Engineer: The target is a peptidase C39 domain-containing protein from Pedobacter cryoconitis.

Target sequence: MYKNATPLPYPFYKQQQDNECALSCLKMVSEFYGKQITFEYLRELVQMDPEGISIYNVVKSLNLLNFKSLVVSATYFSLLEKAILPCIMLWKSNHYVVIYNITDGYVNFADPNTGLLMMDIKDFSGLYKDSEKEEWIILLEPRS

Starting minibinder: MNSDEDERELFMKLFEEALLDYYIDLGYSEEEAKELVKDIRKEFKKYKNRKEFIEAMNEANIRLYRAARRAKEKQ

Predicted structure:
């Protein structure tokens, strides 16, 4: 259970269906970079299973949205303190969040199910460290 | 078993595509970039188990990320 601290502002779009968290993440990172897109457009762009969107299809969709991306294990989370944000993180194989700021030991992230959140890094790491499934980070930035 | 070979293929494909993007961003043509990337799968055959492969892939992606950022800063 997260702490509800006062987060930094960020474009937020709640998921419209339980299996659409990745679409919300794609919309939020795109709009941060000035590209306005609709959920309707994203549903046409992204191939979805009833259980959600695979990490491969998220990366493929990022490419189609003119982003380049790289995937690393969440064991390298400390990389994000020096990385270009926002990035997308996959928790427990089926939930995606956007991490949009890390400052003074606090993580600001957008959870498509809940809203904008802020918590210290230790509390944030507790959300994913005990998972039996691997967690992944999708680093991204726009192509020129 | 159910996707071990598929998982390795997925990560190799993701890395190859990222590496191609890097060379294209540096100014290489698509054909030149493909030539530079062509032997990358051979480099990863020596990682025999999943843990070693994933660690090698993480390190490769991190090195590529840093190289790409350094190249972009010079532009």
């Amino acid at each position: 259970m997260y702490k509800n601290a006062t987060p930094l502002p960020y474009p937020f779009y709640k998921q419209q269906q339980d299996n659409e968290c990745a679409l919300s993440c794609l919309k939020m990172v795109s709009e941060f970079y000035g590209k306005q897109i609709t959920f309707e457009y994203l549903r046409e762009l992204v191939q979805m299973d009833p259980e959600g969107i695979s990490i491969y299809n998220v990366v493929k969709s990022l490419n189609l949205l003119n982003f380049k991306s790289l995937v690393v294990s969440a064991t390298y989370f400390s990389l994000l303190e020096k990385a270009i944000l926002p990035c997308i993180m996959l928790w427990k194989s089926n939930h995606y969040v956007v991490i949009y700021n890390i400052t003074d030991g606090y993580v600001n992230f957008a959870d498509p199910n809940t809203g904008l959140l802020m918590m210290d890094i230790k509390d944030f790491s507790g959300l994913y460290k005990d998972s039996e499934k691997e967690e992944w980070i999708i680093l991204l930035e726009p192509r020129s | 078993m159910n996707s071990d070979e598929d998982e390795r293929e997925l990560f190799m494909k993701l890395f190859e595509e990222a590496l191609l993007d890097y060379y294209i961003d540096l100014g290489y043509s698509e054909e030149e970039a493909k030539e530079l990337v062509k032997d990358i799968r051979k480099e990863f055959k020596k990682y025999k188990n999943r843990k070693e492969f994933i660690e090698a892939m993480n390190e490769a992606n991190i090195r590529l990320y840093r190289a790409a950022r350094r190249a972009k800063e010079k532009q």

Analyst: All the structures are computed, and each edit's effect is inferred from the predicted interface rather than measured.

Engineer: What does L10→M do to the starting binder?

Analyst: It is predicted to improve binding. In the binder's first helix, L10 rests against target Y56, while methionine reaches both Y56 and I55. A longer, flexible side chain may settle more easily on this hydrophobic patch, though the extra contact need not be the cause. This design becomes the parent, the basis for further edits and comparisons.

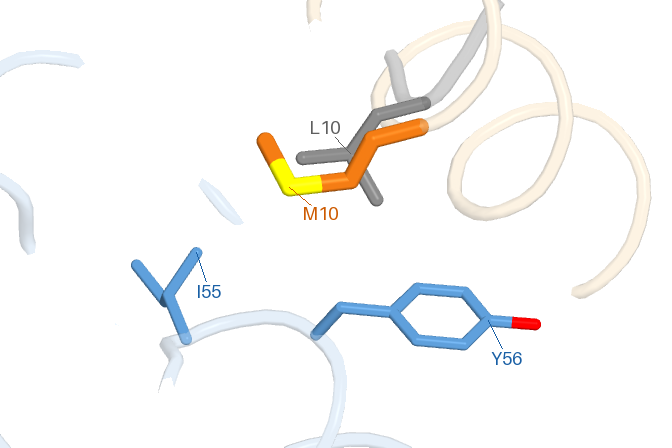
L10→M beside target I55 and Y56, with the old side chain gray, the new one orange and the target's residues blue. Throughout, dashed lines are the polar contacts of just the one model drawn; only those that persist from model to model count as bonds in the text.

Engineer: And N58→F, in the third helix?

Analyst: It is predicted to impair binding severely. The binder's asparagine hydrogen-bonds to the backbone of target S73 and lies against S73 and Y76. With phenylalanine, the binder has no reliable placement. I infer that a large nonpolar ring is a poor substitute for a compact hydrogen-bonding group here.

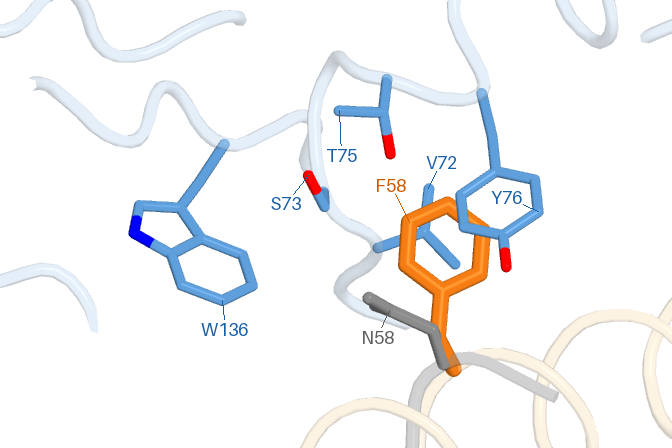
N58→F laid onto the parent's pose, near target V72, S73, Y76 and W136.

Engineer: What about D21→Y in the first helix?

Analyst: Predicted binding is about the same. Aspartate forms a salt bridge with target R143, and tyrosine lies against that arginine instead. Aromatic rings pair well with arginine, so one interaction may replace the other. The parent keeps D21.

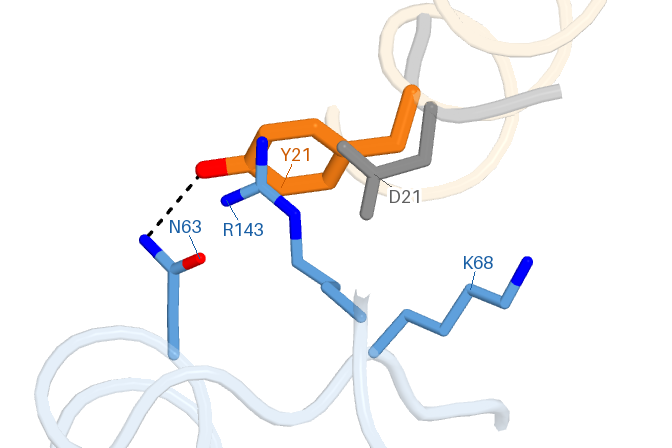
D21→Y with target N63, K68 and R143.

Engineer: Suppose we return to position 10 with M10→V.

Analyst: That is predicted to leave binding essentially unchanged. Valine loses target I55 but still touches Y56, so reaching I55 seems dispensable. The contacts don't explain why leucine fares less well than methionine. M10 stays.

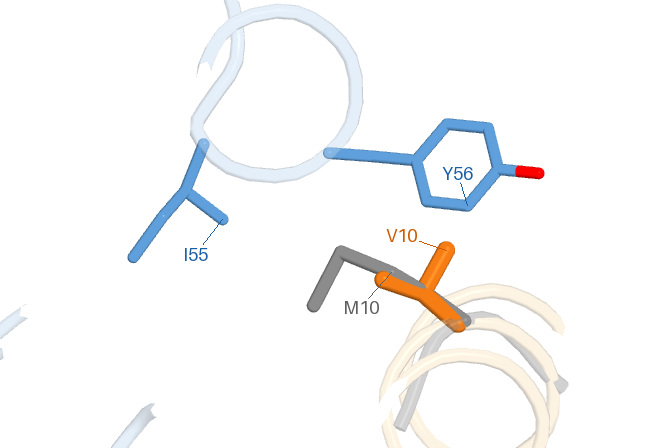
M10→V beside target I55 and Y56.

Engineer: How does N58→S + Y65→F + K72→E fare, all in the third helix?

Analyst: The combination is predicted to impair binding greatly. Serine keeps the hydrogen bond to target S73. Phenylalanine still sits among the target's hydrophobic residues but loses tyrosine's bond to the I84 backbone. The new glutamate pairs with target K68, yet also approaches the like-charged E141. This design alone cannot assign the blame, and all three edits are dropped.

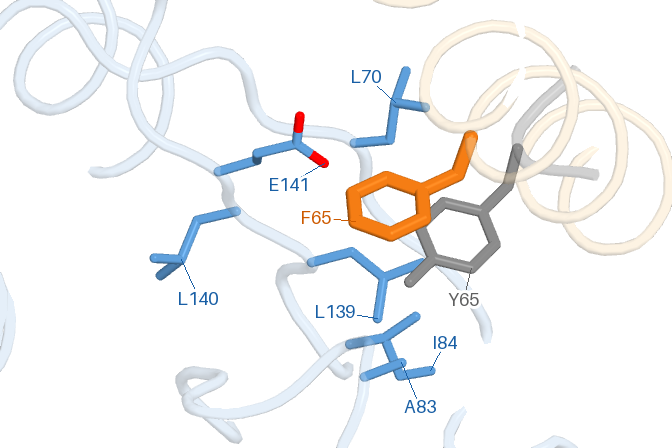
Y65→F among target L70, A83, I84, L139, L140 and E141.

Engineer: What happens with N58→V?

Analyst: It is predicted to impair binding sharply. Valine touches target S73, Y76 and W136, but its side chain cannot hydrogen-bond to the S73 backbone as asparagine does. Binder I54 also loses target W136. Since valine is small, bulk alone is unlikely to be the difficulty at this position.

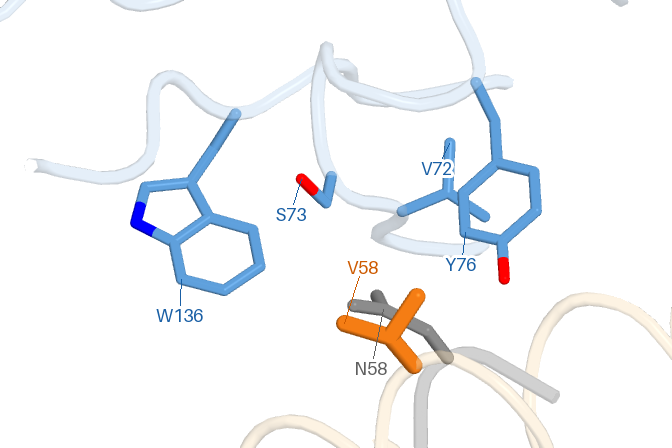
N58→V with target V72, S73, Y76 and W136.

Engineer: And E59→P + N61→I + L64→G?

Analyst: Together they are predicted to impair binding heavily, leaving no dependable pose. In the parent, E59 hydrogen-bonds to target Y76, N61 bonds to the V71 backbone, and both N61 and L64 touch target L70. Proline and glycine tend to destabilize helices, so the third helix may suffer, but no edit is isolated.

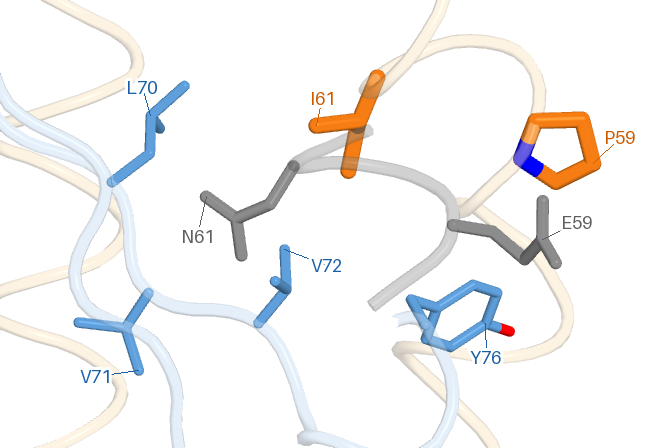
N61→I and E59→P laid onto the parent's pose, near target L70, V71, V72 and Y76.

Engineer: What does Y65→F do by itself?

Analyst: It is predicted to impair binding markedly. Tyrosine nestles against target L70, A83 and L139 and hydrogen-bonds to the I84 backbone. Phenylalanine keeps L70 and L139 and touches I84 and L140, but has no hydroxyl for that bond. Binder R69 also loses its bond to the target's K82 backbone, and binder R50 its salt bridge with target E134. The hydroxyl probably fixes the ring, and the helix with it, in place. This edit could suffice to explain the earlier triple that contains it.

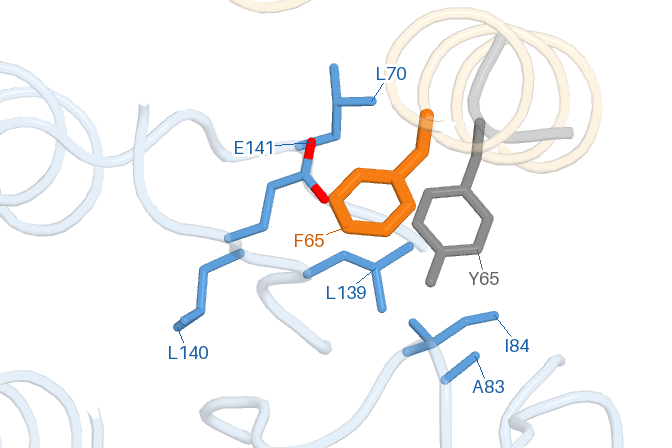
Y65→F with target L70, A83, I84, L139, L140 and E141.

Engineer: How about E59→V + Y65→E + K72→L?

Analyst: That set is predicted to impair binding drastically, and the binder's position becomes uncertain. The parent's E59 bonds to target Y76, while its K72 only grazes target E141. Replacing Y65 removes the ring and puts a charge at a largely hydrophobic site. That is my main suspect, though the other edits may contribute.

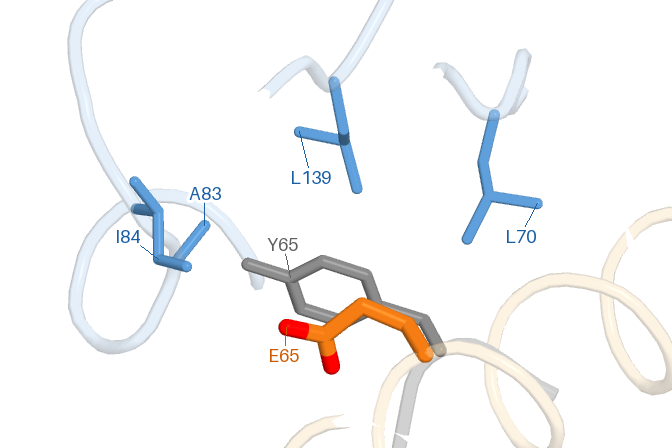
Y65→E near target L70, A83, I84 and L139.

Engineer: Back in the first helix, what does K13→E do?

Analyst: It is predicted to improve binding. Lysine simply lies against target Y56. Glutamate keeps that contact, hydrogen-bonds to Y56 and forms a salt bridge with target K60. Binder E17 also gains a bond to target N63. An acid plausibly suits the neighborhood of K60 better than another positive charge. This design is the new parent.

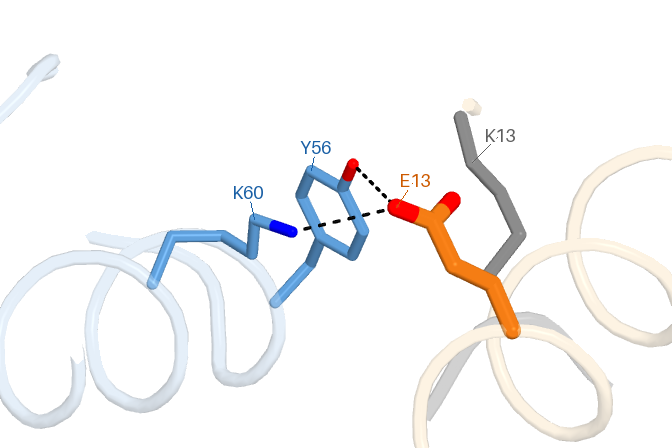
K13→E with target Y56 and K60.

Engineer: And E17→D + D21→E + D25→A, along the same helix?

Analyst: These are predicted to impair binding severely, with no trustworthy pose. In the parent, the three acids pair with target K60, R143 and K68 respectively, and E17 also bonds to N63. Changing the reach of two and removing the third may disrupt this row of charge pairs, but their effects can't be separated.

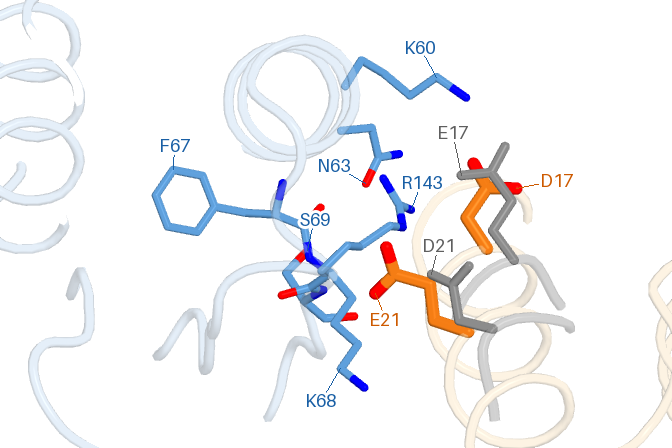
D21→E and E17→D laid onto the parent's pose, near target K60, N63, K68 and R143.

Engineer: What about I40→V, in the second helix?

Analyst: Binding is predicted to stay much as it is. Neither side chain makes lasting contact with the target, and trimming one carbon is a mild change. The parent keeps I40.

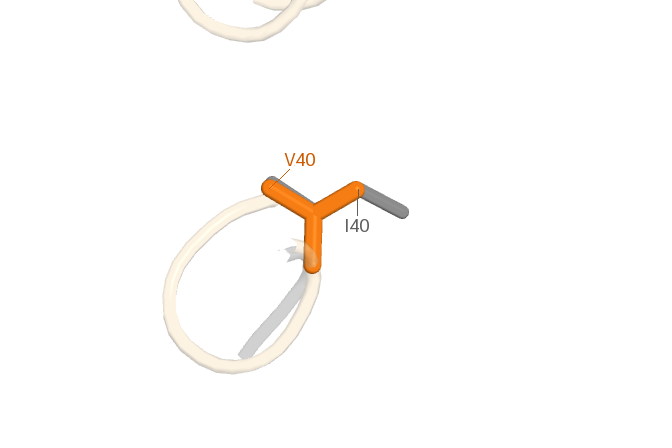
I40→V, with no target residue close enough to be drawn.

Engineer: What comes of the charge reversal E55→K?

Analyst: It makes little difference to predicted binding. From the third helix, glutamate hydrogen-bonds to target Y76, whereas lysine finds no stable partner. That bond appears expendable, and the edit is not carried forward.

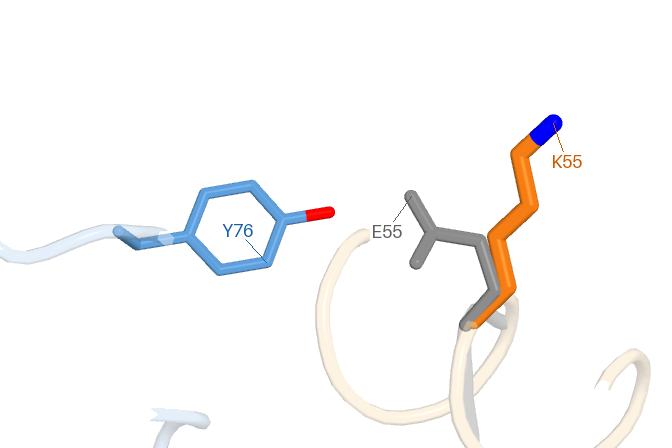
E55→K near target Y76.

Engineer: And I62→A?

Analyst: Predicted binding holds roughly steady. Alanine still touches target Y76, as isoleucine does. Binder E59 gains a hydrogen bond to Y76 and binder R66 settles against target L79, which may offset the smaller side chain. I62 remains.

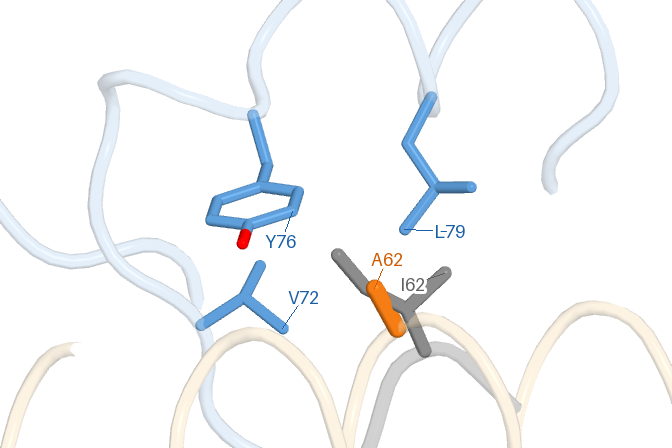
I62→A with target V72, Y76 and L79.

Engineer: How does N58→I compare?

Analyst: It is predicted to impair binding greatly, and no convincing pose emerges. Like valine and phenylalanine, isoleucine cannot replace asparagine's hydrogen bond to the target's S73 backbone. The pattern suggests that this position needs a polar group.

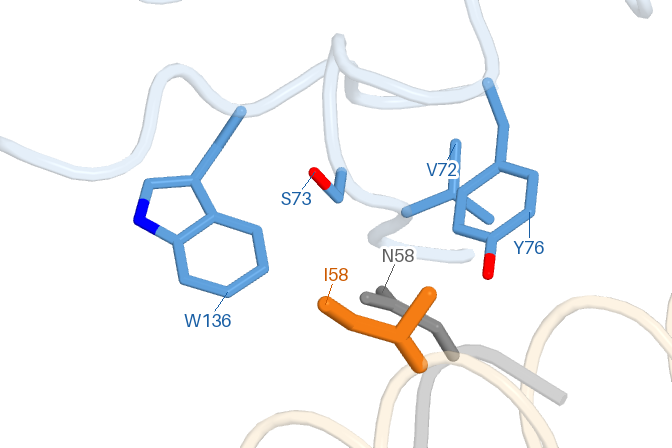
N58→I near target V72, S73, Y76 and W136.

Engineer: What does E17→D do alone?

Analyst: It is predicted to have little effect on binding. The shorter acid keeps the salt bridge with target K60 and loses the bond to N63. So this edit alone doesn't account for the result of the first-helix triple. The parent keeps E17.

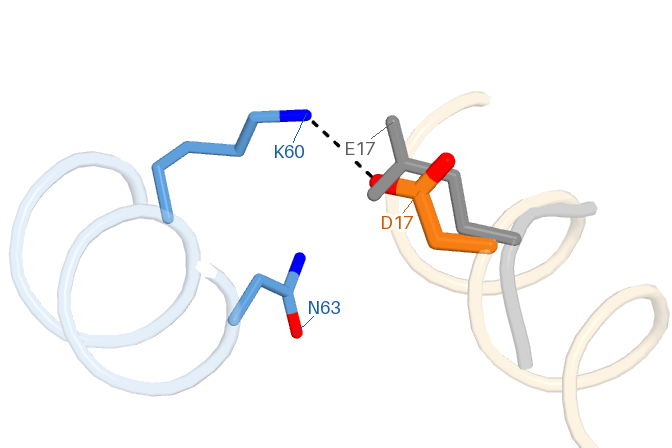
E17→D with target K60 and N63.

Engineer: And N58→S + N61→I + R66→F?

Analyst: This combination is predicted to improve binding. Serine preserves the bond to the target's S73 backbone and fits against V72 and Y76. Isoleucine gives up asparagine's bond to the target's V71 backbone but stays on L70. Where arginine only brushes target L79, phenylalanine covers L79, K82 and A83.

Elsewhere, binder Y22 now lies against target K68 and L70 and hydrogen-bonds to E141, while binder M10, L64 and K72 lose their contacts with target I55, L70 and E141 respectively. Broader hydrophobic contact with the S73 bond intact is a plausible reason, but no single edit can take the credit. All three pass into the new parent.

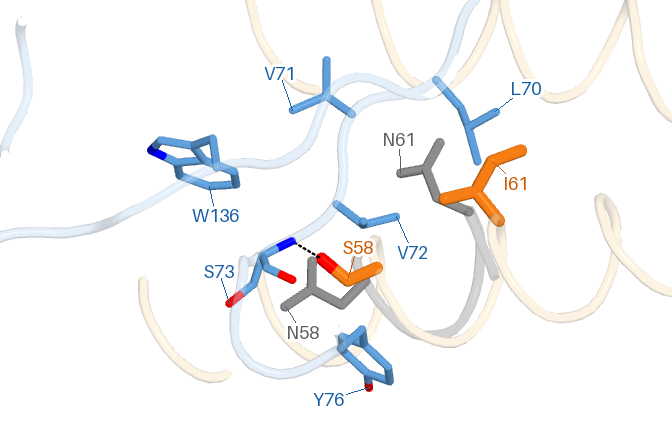
N58→S and N61→I with target L70, V71, V72, S73, Y76 and W136.

Engineer: What about A18→G + R50→Y + M57→R?

Analyst: They are predicted to impair binding. Alanine rests on target L70, which glycine scarcely reaches. Tyrosine loses R50's salt bridge with target E134, and arginine loses M57's faint contact with target V71 and W136. Binder F11 and F66 also slip off target W136 and L79. Any of these losses could contribute, and the parent stands.

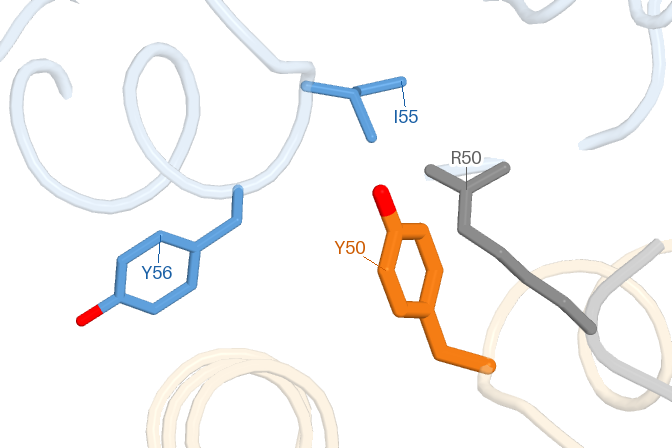
R50→Y, with the old binder laid onto the new pose, and target I55 and Y56.

Engineer: And Y22→D, in the first helix?

Analyst: It is predicted to impair binding sharply. Tyrosine spans target K68, L70 and E141 and hydrogen-bonds to E141. Aspartate offers only a salt bridge with K68, and binder F11 loses target W136 as well. One charge pair apparently cannot replace the ring's broad contact and its hydroxyl.

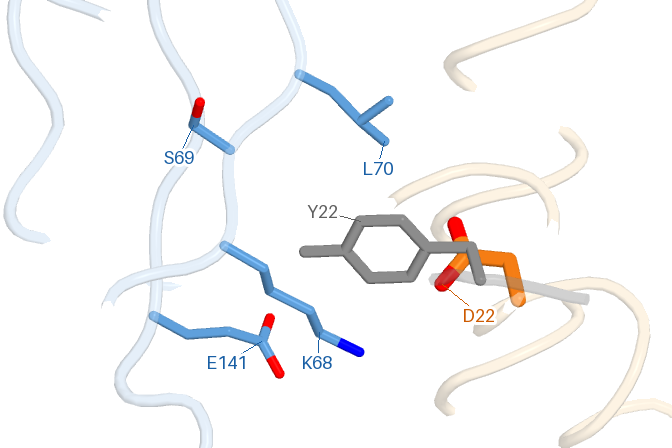
Y22→D with target K68, S69, L70 and E141.

Engineer: Which design is best overall?

Analyst: The one carrying L10→M + K13→E + N58→S + N61→I + R66→F. It is predicted to bind far better than the start, and its modelled interface is confident.

Final sequence: MNSDEDEREMFMELFEEALLDYYIDLGYSEEEAKELVKDIRKEFKKYKNRKEFIEAMSEAIIRLYFAARRAKEKQ

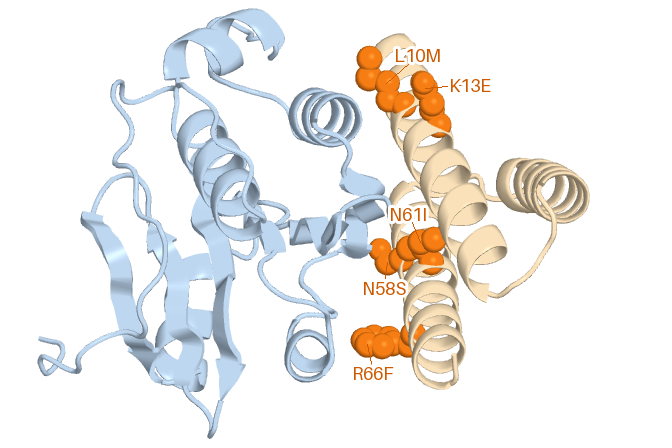
The whole final complex, with the target pale blue, the binder pale orange and side chains that differ from the start as orange spheres.

Engineer: So what does this target want from a binder?

Analyst: The predictions favor two helices covering the target's hydrophobic surface around L70, held by well-placed hydrogen bonds. The clearest preferences are binder Y65, bonding to the target's I84 backbone, binder Y22, spanning target K68, L70 and E141, and a small polar residue at binder position 58, asparagine or serine, bonding to the target's S73 backbone.

Around these, they favor methionine or valine at binder position 10 against target Y56, and glutamate over lysine at 13, although its contacts do not persist in the final model. Binder I61 on target L70 and binder F66 on target L79, K82 and A83 are supported only as a set with S58. Binder D21, D25 and R50 pair with target R143, K68 and E134, though tyrosine also serves at 21. Binder positions 17, 40, 55 and 62 tolerate the single edits tried.

The predictions disfavor nonpolar side chains at 58 and the loss of either key tyrosine, even to phenylalanine at 65. With less certainty, they also argue against proline or glycine in the contacting helices and against altering the acids at 17, 21 and 25 all at once.